# Designing a minibinder against a Commensalibacter RNA 2',3'-cyclic phosphodiesterase

Target sequence: MRLFIGIDFPDYVTRHLSQLRGSLTYVRWYDPRTYHLTLNFIGEINDYDLLNDLDLTLEKISPPSFNLTIDKVNLFQTASNTQILWAGIQPSESLVHLRKKVEQILRQLEIKTQKQKFVPHITLGKGSCLPQEHIKQWLNHYNLLKIPDIEITHFSLFSSYPGKEQPNYIIEKNYPLSFQT

Starting binder: MNDKEKFDIAMKALEKMVEEMKKNGFTQNEMWDIFEYAIDKLEPYLTEEMIQALYILKYVLIQ

Computed backbone of the complex, before any changes:
Amino acid sequence: MRLFIGIDFPDYVTRHLSQLRGSLTYVRWYDPRTYHLTLNFIGEINDYDLLNDLDLTLEKISPPSFNLTIDKVNLFQTASNTQILWAGIQPSESLVHLRKKVEQILRQLEIKTQKQKFVPHITLGKGSCLPQEHIKQWLNHYNLLKIPDIEITHFSLFSSYPGKEQPNYIIEKNYPLSFQT
Amino acid sequence: MNDKEKFDIAMKALEKMVEEMKKNGFTQNEMWDIFEYAIDKLEPYLTEEMIQALYILKYVLIQ
Repeated sequence: MRLFIGIDFPDYVTRHLSQLRGSLTYVRWYDPRTYHLTLNFIGEINDYDLLNDLDLTLEKISPPSFNLTIDKVNLFQTASNTQILWAGIQPSESLVHLRKKVEQILRQLEIKTQKQKFVPHITLGKGSCLPQEHIKQWLNHYNLLKIPDIEITHFSLFSSYPGKEQPNYIIEKNYPLSFQT
Repeated sequence: MNDKEKFDIAMKALEKMVEEMKKNGFTQNEMWDIFEYAIDKLEPYLTEEMIQALYILKYVLIQ
């Protein structure tokens, strides 16, 4: 199983993000139902006992729920004139705290973790040979994107499988966060 | 060579590297680790925004 820990979003958020599609043609937009923020990469686990221990240990953590703000759209061009389109996340100490809690569990289970920069983002799609004027118009039109006060009440274990236009992502389990006083 | 030219070359090399690793049966974890190592070595030569883009590219290509 190819695994990672992430956060999916409520329908109103994914619906809002899907409205960004209207001004760009020739973009392979990811299915809005698959939009997610990755917290921790895990990779392949085939050991059933390790999968069970991971599940049981993830169930035990319950940091407080928190809000996120999705903020701005972004694009970068790859060497093959493909564009990666993505949405940013405003800095969140609660999000970083959750990521650290999950990282501690992974280390306790001897799942390899790495000291890597956390770059919270949501991949929206891939463009192919987009005209620079269309890119500029899209960025100018949506650079004020802001979806505030998104309540995050759980995190999820995802699996991924190869797909035609994008990877297939499956939520294997949701792990609730606690209510904060 | 300016930062943008270095960035474009680095991205092309990383894309080709992942393509070859997939063709030759590298695991997702091996590709992830190798990509991370490459980014770490590129950090002194690229802007912060370019390094951020390489992190996102890693997720797109490997995850």

The target is an RNA 2',3'-cyclic phosphodiesterase from Commensalibacter, and the binder is a helical protein of 63 residues. Its helix 3 lies on a hydrophobic patch formed by the target's Phe76, Ile84, Trp86 and Val119, next to His121, and its C-terminus reaches the target's Phe4 and Thr38. Helix 2 meets the target's Phe41 to Glu44 and a polar loop running from Lys112 to Lys117. Helix 1 touches the target's Phe76, Thr78 and Ala79.

All structures and effects on binding described here are computational predictions, not measurements. Each round modifies the running best, initially the starting binder, and is compared with it.

## Helix 3 and the hydrophobic patch

Round 1 tries E36S+I56Q. The binder's Glu36 rests against the target's Gln114 and Gln116, while its Ile56 sits among the target's Phe76, Trp86, Val119 and His121. Predicted binding with E36S+I56Q worsens sharply, and the binder can no longer be placed with confidence. A polar amide among hydrophobic side chains is a plausible cause, although shortening Glu36 may also contribute.

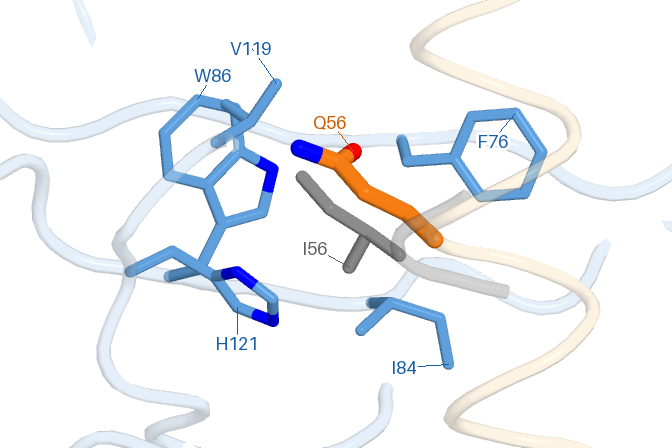
I56Q beside the target's Phe76, Ile84, Trp86, Val119 and His121, with the old side chain gray, the new one orange and target residues blue. Dashes in these pictures mark polar contacts in a single prediction; some don't hold up in repeat predictions, and the text doesn't count them.

Round 2 makes I56A alone, trimming the same isoleucine from its place against the target's Phe76, Trp86, Val119 and His121. As a result of I56A, much of the predicted affinity is lost, and again no reliable complex emerges. Alanine is nonpolar but small, so the patch probably needs its space filled as well as its chemistry matched.

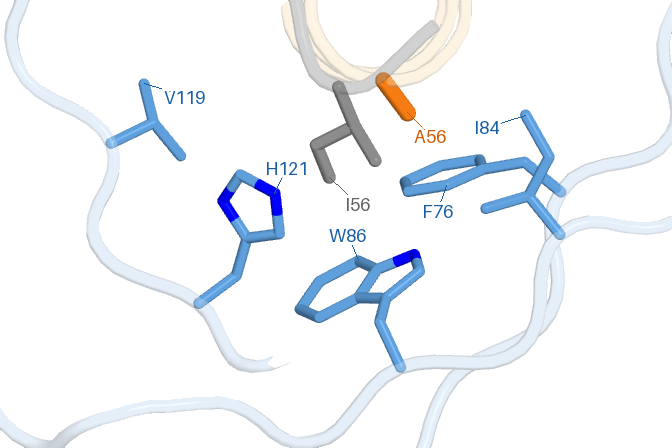
I56A with the target's Phe76, Ile84, Trp86, Val119 and His121.

Round 3 combines Q52D+L57R. On the binder, Gln52 touches the target's Val119 and Leu57 touches the target's Phe76. The double substitution greatly reduces predicted affinity for the target. Asp52 forms a salt bridge with the target's Lys117, and Arg57 keeps the Phe76 contact while hydrogen bonding to the backbone of the target's Gln77. However, the binder's Met11 loses the target's Phe76 and Thr78. Two charges at the edge of a hydrophobic patch may cost more in lost water and disturbed packing than their new bonds repay.

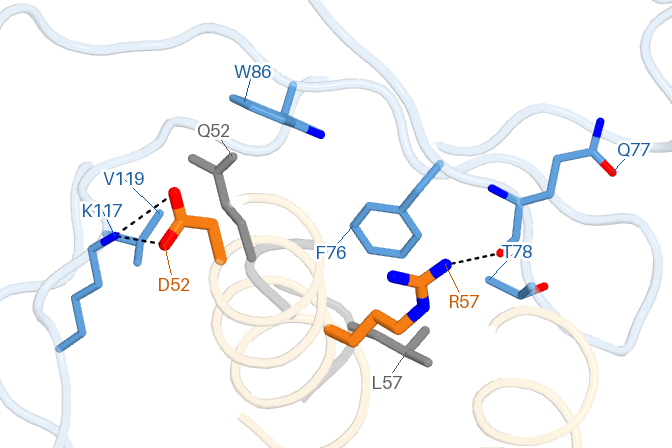
L57R and Q52D near the target's Phe76, Gln77, Trp86, Lys117 and Val119.

Round 4 tests A53F+V60E, where the binder's Ala53 lies against the target's Phe76 and its Val60 against the target's Ile84. Binding with A53F+V60E is predicted to worsen. Phe53 extends to the target's Trp86, and Glu60 adds a hydrogen bond to the target's Thr123 and a salt bridge with its Lys126. Elsewhere, helix 1 gains contacts, but the binder's Asn29, Asp33 and Gln63 each give up some of theirs. The larger side chains may shift the binder on the site, though the cost cannot be assigned to either one.

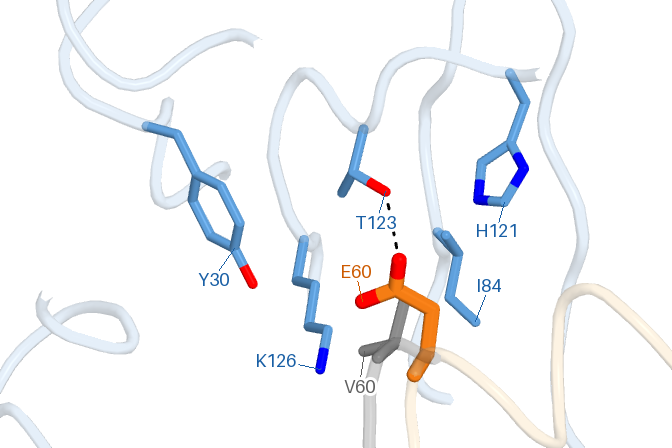
V60E among the target's Tyr30, Ile84, His121, Thr123 and Lys126.

## The C-terminal region and helix 1

Round 5 introduces N29H+Q63D. The binder's Asn29 hydrogen bonds to the backbone of the target's Ile42 and Glu44 and touches Gly43. Its terminal Gln63 lies against the target's Phe4 and Thr38, hydrogen bonding to Thr38 and, through its own backbone, to the target's Arg2 and Ser160. As a result of the pair, predicted affinity falls steeply, and the binder's position becomes uncertain. Histidine may not reproduce the backbone bonds, and aspartate would put a charge beside a phenyl ring. Either could be responsible.

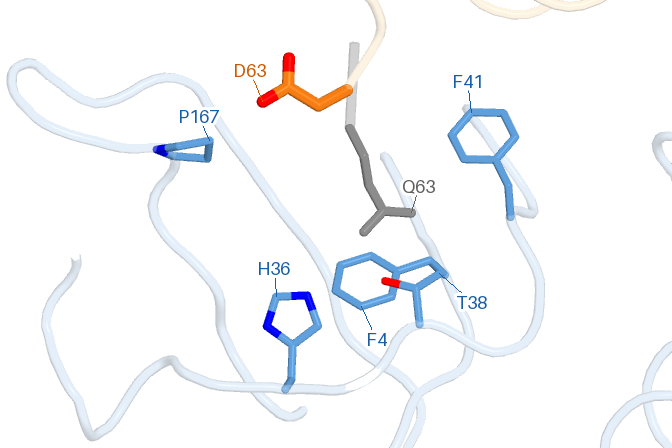
Q63D with the target's Phe4, His36, Thr38, Phe41 and Pro167.

Round 6 tries K58E+Y59F. The binder's Lys58 hydrogen bonds to the target's Gln116, and its Tyr59 rests on the target's Thr38 and His121. These substitutions strongly reduce predicted affinity and leave no dependable binding arrangement. One removes a hydroxyl, while the other replaces a long, positive hydrogen bond donor with an acid. This round alone cannot separate their effects.

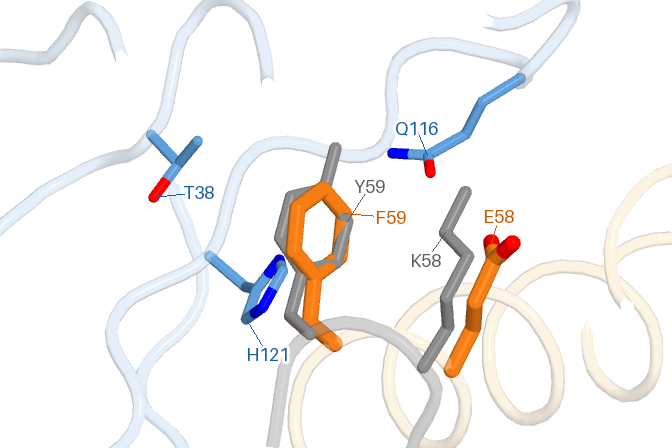
Y59F and K58E near the target's Thr38, Gln116 and His121.

Round 7 makes E15I in helix 1, where the binder's Glu15 only grazes the target's Thr78, Ala79 and Ser80. Computed binding with E15I worsens greatly. Ile15 settles against the target's Thr78, and the contacts do not explain the drop. A residue at the fringe of the interface is evidently not always free to vary.

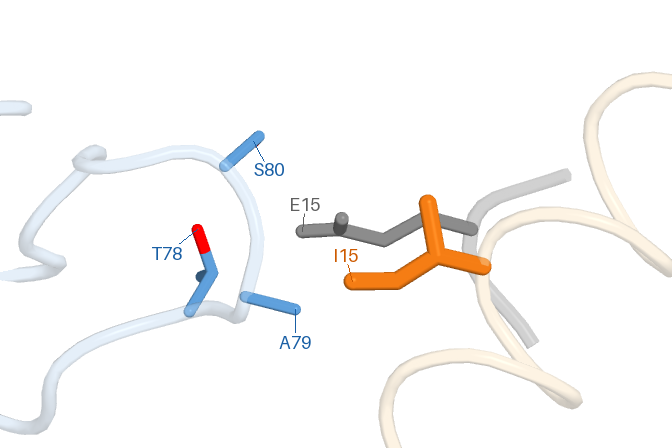
E15I beside the target's Thr78, Ala79 and Ser80.

Round 8 pairs E15K+Y59L, altering that same peripheral glutamate and the binder's tyrosine that lies on the target's Thr38 and His121. As a result of E15K+Y59L, predicted affinity is lost. Lys15 finds a hydrogen bond to the target's Thr82, while Leu59 keeps Thr38 but no longer reaches His121. A flat aromatic ring may suit the histidine better than leucine does, though the lysine could share the blame.

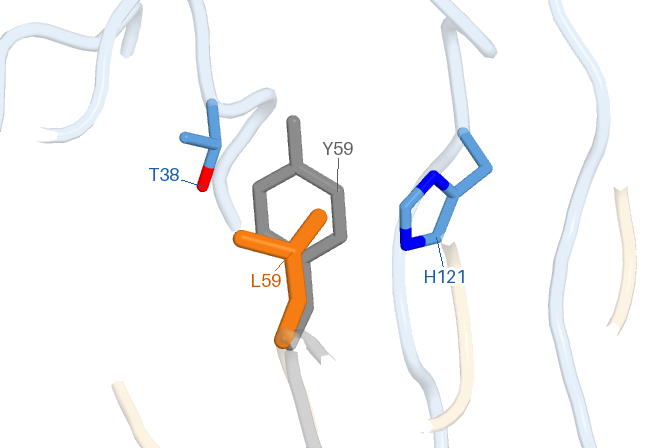
Y59L with the target's Thr38 and His121.

## Helix 2 and its partners in helix 3

Round 9 makes N29R, replacing the binder's asparagine that touches the target's Gly43 and bonds to the backbone of Ile42 and Glu44. The N29R substitution enhances predicted affinity for the target. Arg29 hydrogen bonds to the backbone of the target's Phe41, Ile42 and Lys112 and lies against Phe41 and Lys112, while its own backbone bonds to the target's Glu44. The binder's Asp33 and Glu36 lose some contact with the target's Gln114. Arginine's reach and multiple donors probably let it engage backbone carbonyls on both the strand and the loop. N29R is carried forward in the new running best.

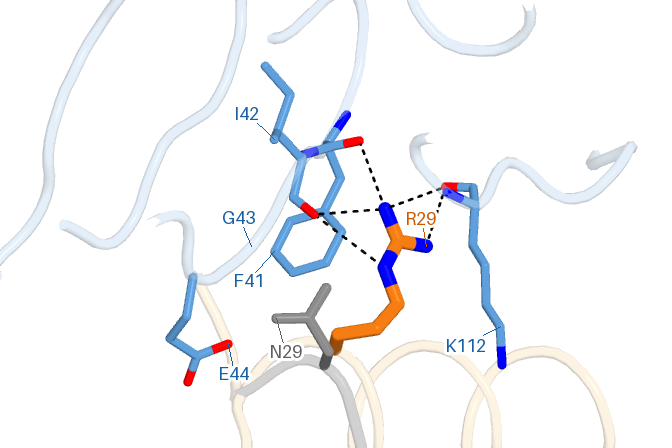
N29R among the target's Phe41, Ile42, Gly43, Glu44 and Lys112.

Round 10 tests E15I+R29Q+Q52N+I56V. In the running best, Glu15 bonds to the backbone of the target's Ala79, and Arg29 links the target's strand and loop. The binder's Gln52 touches the target's Trp86 and Val119, and its Ile56 fills the hydrophobic patch. Predicted binding with these four changes worsens severely, and the modelled complex becomes unreliable. E15I was already costly alone, and the others all shorten side chains that contact the target, so no single cause stands out.

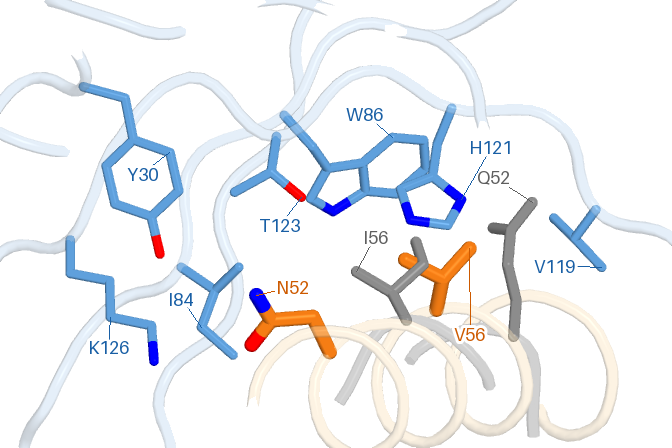
I56V and Q52N with target residues including Ile84, Trp86, Val119 and His121.

Round 11 makes Y59F alone, at the binder's ring that rests on the target's Thr38 and His121. As a result of Y59F, predicted affinity is neither clearly gained nor lost. Phe59 retains both contacts, with small rearrangements nearby, which suggests that the ring matters more than the hydroxyl here. This also points to K58E as the likelier problem in round 6, although that design lacked Arg29. The running best keeps Tyr59.

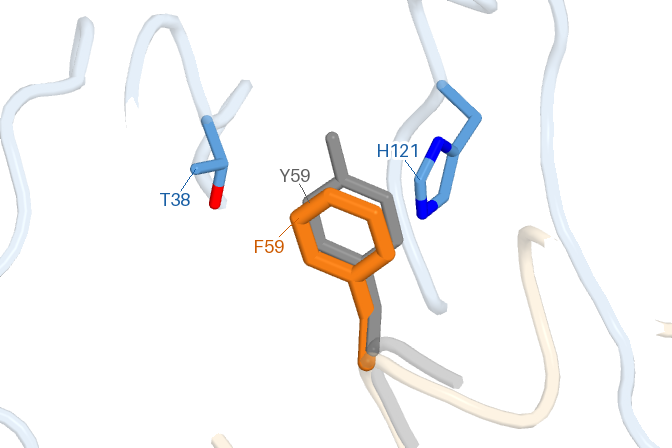
Y59F against the target's Thr38 and His121.

Round 12 tries W32M+D33S. The binder's Trp32 lies against the target's Phe41, and its Asp33 touches the target's Gln114. The double substitution reduces predicted affinity by a wide margin. Met32 still reaches Phe41, but Ser33 has no lasting contact with the target, and the binder's Met11, Gln28 and Gln63 also lose contacts. Giving up a broad, rigid ring and an acid near the lysine-rich loop may loosen helix 2, with effects across the interface.

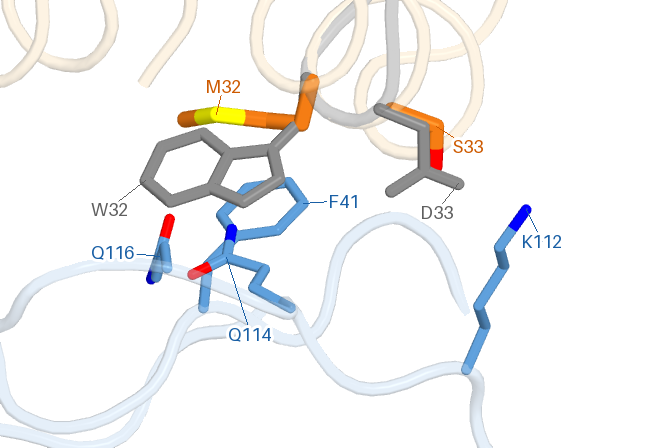
W32M and D33S near the target's Phe41, Lys112, Gln114 and Gln116.

Round 13 combines R29Y+Q52L+K58E+Q63H. On the binder, Arg29 bonds to the target's backbone, Gln52 touches its Trp86 and Val119, and Lys58 bonds to its Gln116. The binder's Gln63 contacts the target's Phe4, Thr38 and Ser160. Binding with this set is predicted to worsen drastically, with no convincing placement on the target. Tyrosine is unlikely to replace arginine's network, and K58E appears in another large loss, but the four effects remain entangled.

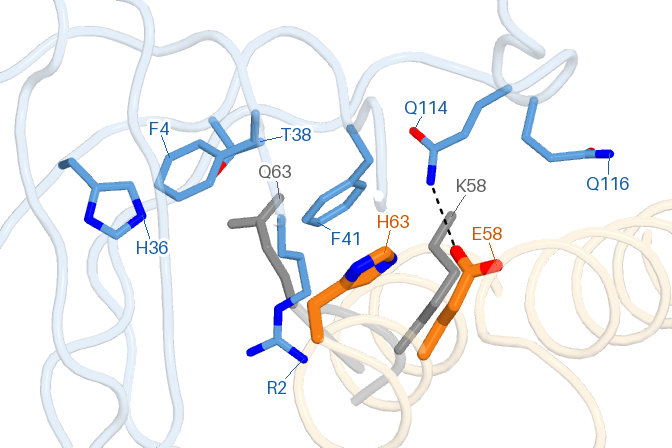
Q63H and K58E with target residues including Phe4, Thr38, Phe41, Gln114 and Gln116.

## The target's Phe4 surface and polar loop

Round 14 tests K4Q+M31E+Y37E+Q63M. The binder's Lys4, Met31 and Tyr37 make no persistent contact with the target. Its Gln63 lies against the target's Phe4 and Thr38 and hydrogen bonds to Thr38 and Ser160. As a result of these changes, predicted affinity is gained. Met63 gives up the hydrogen bonds but nestles against the target's Phe4, Thr38 and Phe41, while Glu37 forms a salt bridge with the target's Lys115. Gln4 and Glu31 remain out of contact. A flexible nonpolar side chain between aromatic rings and an acid facing a lysine are both plausible contributors, but neither is tested alone. All four changes join the running best.

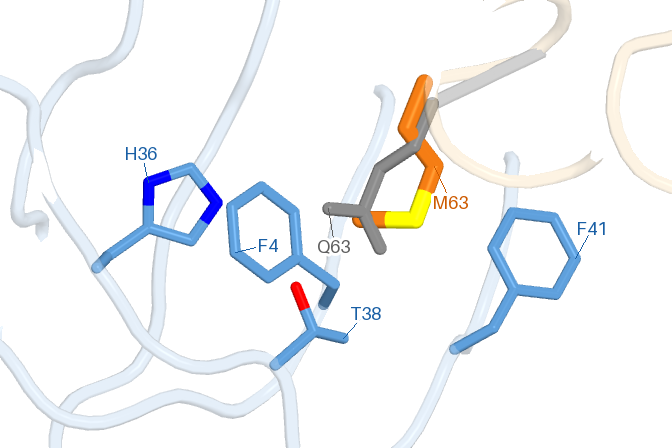
Q63M among the target's Phe4, His36, Thr38 and Phe41.

Round 15 makes E15P+Y55V. The binder's Glu15 now bonds to the target's Thr78 and the backbone of Ala79, and its Tyr55 lies along the target's Gln116, Lys117 and Val119. The pair of substitutions enhances predicted affinity for the target. Pro15 makes no stable target contact, and Val55 keeps Gln116 and Val119. The binder's Lys58 and Tyr59 gain hydrogen bonds to the target's Gln114, and its Glu36 gains one to the backbone of the target's Lys115, while some packing on the target's Lys112 and Trp86 is lost. The smaller valine may let the loop settle closer. Proline usually disrupts a helix, and its own contribution is unknown. Both changes are carried forward.

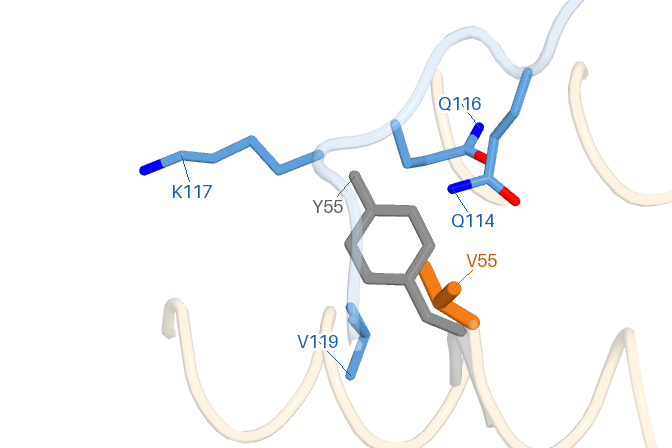
Y55V beside the target's Gln114, Gln116, Lys117 and Val119.

Round 16 tries K12R, where the binder's Lys12 touches the target's Ala79. Predicted binding with K12R holds. Arg12 makes the same contact and finds no new partner, so either long, basic side chain seems adequate at this edge. The running best retains Lys12.

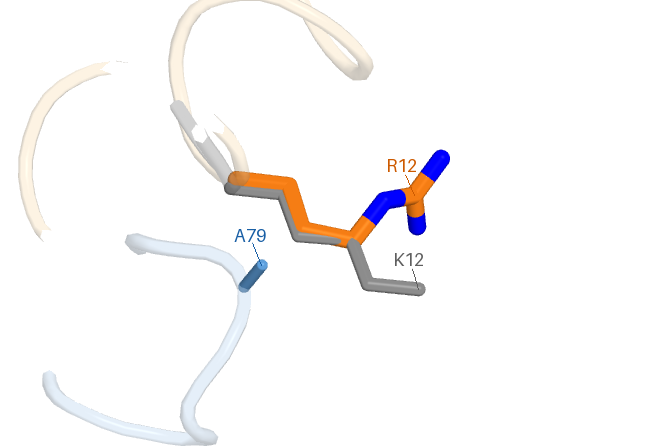
K12R next to the target's Ala79.

Round 17 tests K58A+Y59F. The binder's Lys58 hydrogen bonds to the target's Gln114 and Gln116, and its Tyr59 bonds to Gln114 while resting on the target's Thr38 and His121. As a result of K58A+Y59F, a large share of predicted affinity is lost. Ala58 falls out of contact, Phe59 keeps its packing without the hydrogen bond, and the backbone of the binder's Glu36 loses its bond to Gln116. Since Y59F was neutral earlier, losing the lysine is the likelier cause. However, the tyrosine hydroxyl has since acquired a partner and may now matter too.

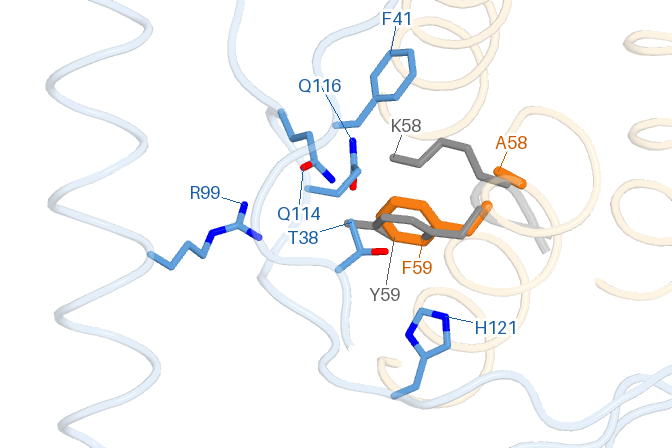
Y59F and K58A with target residues including Thr38, Gln114, Gln116 and His121.

## The complete interface

The best design overall comes from round 15 and carries K4Q+E15P+N29R+M31E+Y37E+Y55V+Q63M. It is predicted to bind far better than the starting binder, and its interface is modelled with confidence.

Final binder: MNDQEKFDIAMKALPKMVEEMKKNGFTQREEWDIFEEAIDKLEPYLTEEMIQALVILKYVLIM

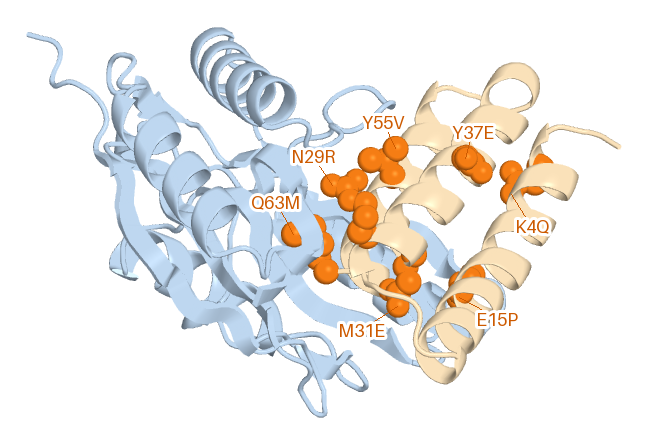
The final complex, with the target pale blue, the binder pale orange and side chains that differ from the start as orange spheres.

## What this target wants from a binder

The predictions favor a well-filled hydrophobic center, with the binder's Ile56 among the target's Phe76, Trp86, Val119 and His121. Alanine at 56 is very costly, and designs with glutamine or valine there also fare badly, though alongside other changes. The binder's Met11, Ala53, Leu57 and Val60 complete this nonpolar surface. Designs that add charge at 52, 57 or 60 are disfavored even when they form salt bridges.

Around the target's Phe4, Thr38, Phe41 and His121, the predictions favor aromatic rings at binder positions 32 and 59. Methionine at 63 belongs to an improved design, whereas aspartate and histidine appear only in much poorer ones. Arginine at 29, donating hydrogen bonds to the target's backbone, is the only gain established by a single change.

Along the target's polar loop, the favored binder offers Lys58 and Tyr59 to Gln114 and Gln116, with a compact valine at 55. Its Asp33, Asp40 and Glu48 pair with the target's Lys112, Lys115 and Lys117, respectively. Every design that replaces Lys58 is predicted to bind far worse, so that lysine is best kept. In helix 1, position 12 accepts lysine or arginine, while isoleucine at 15 is best avoided.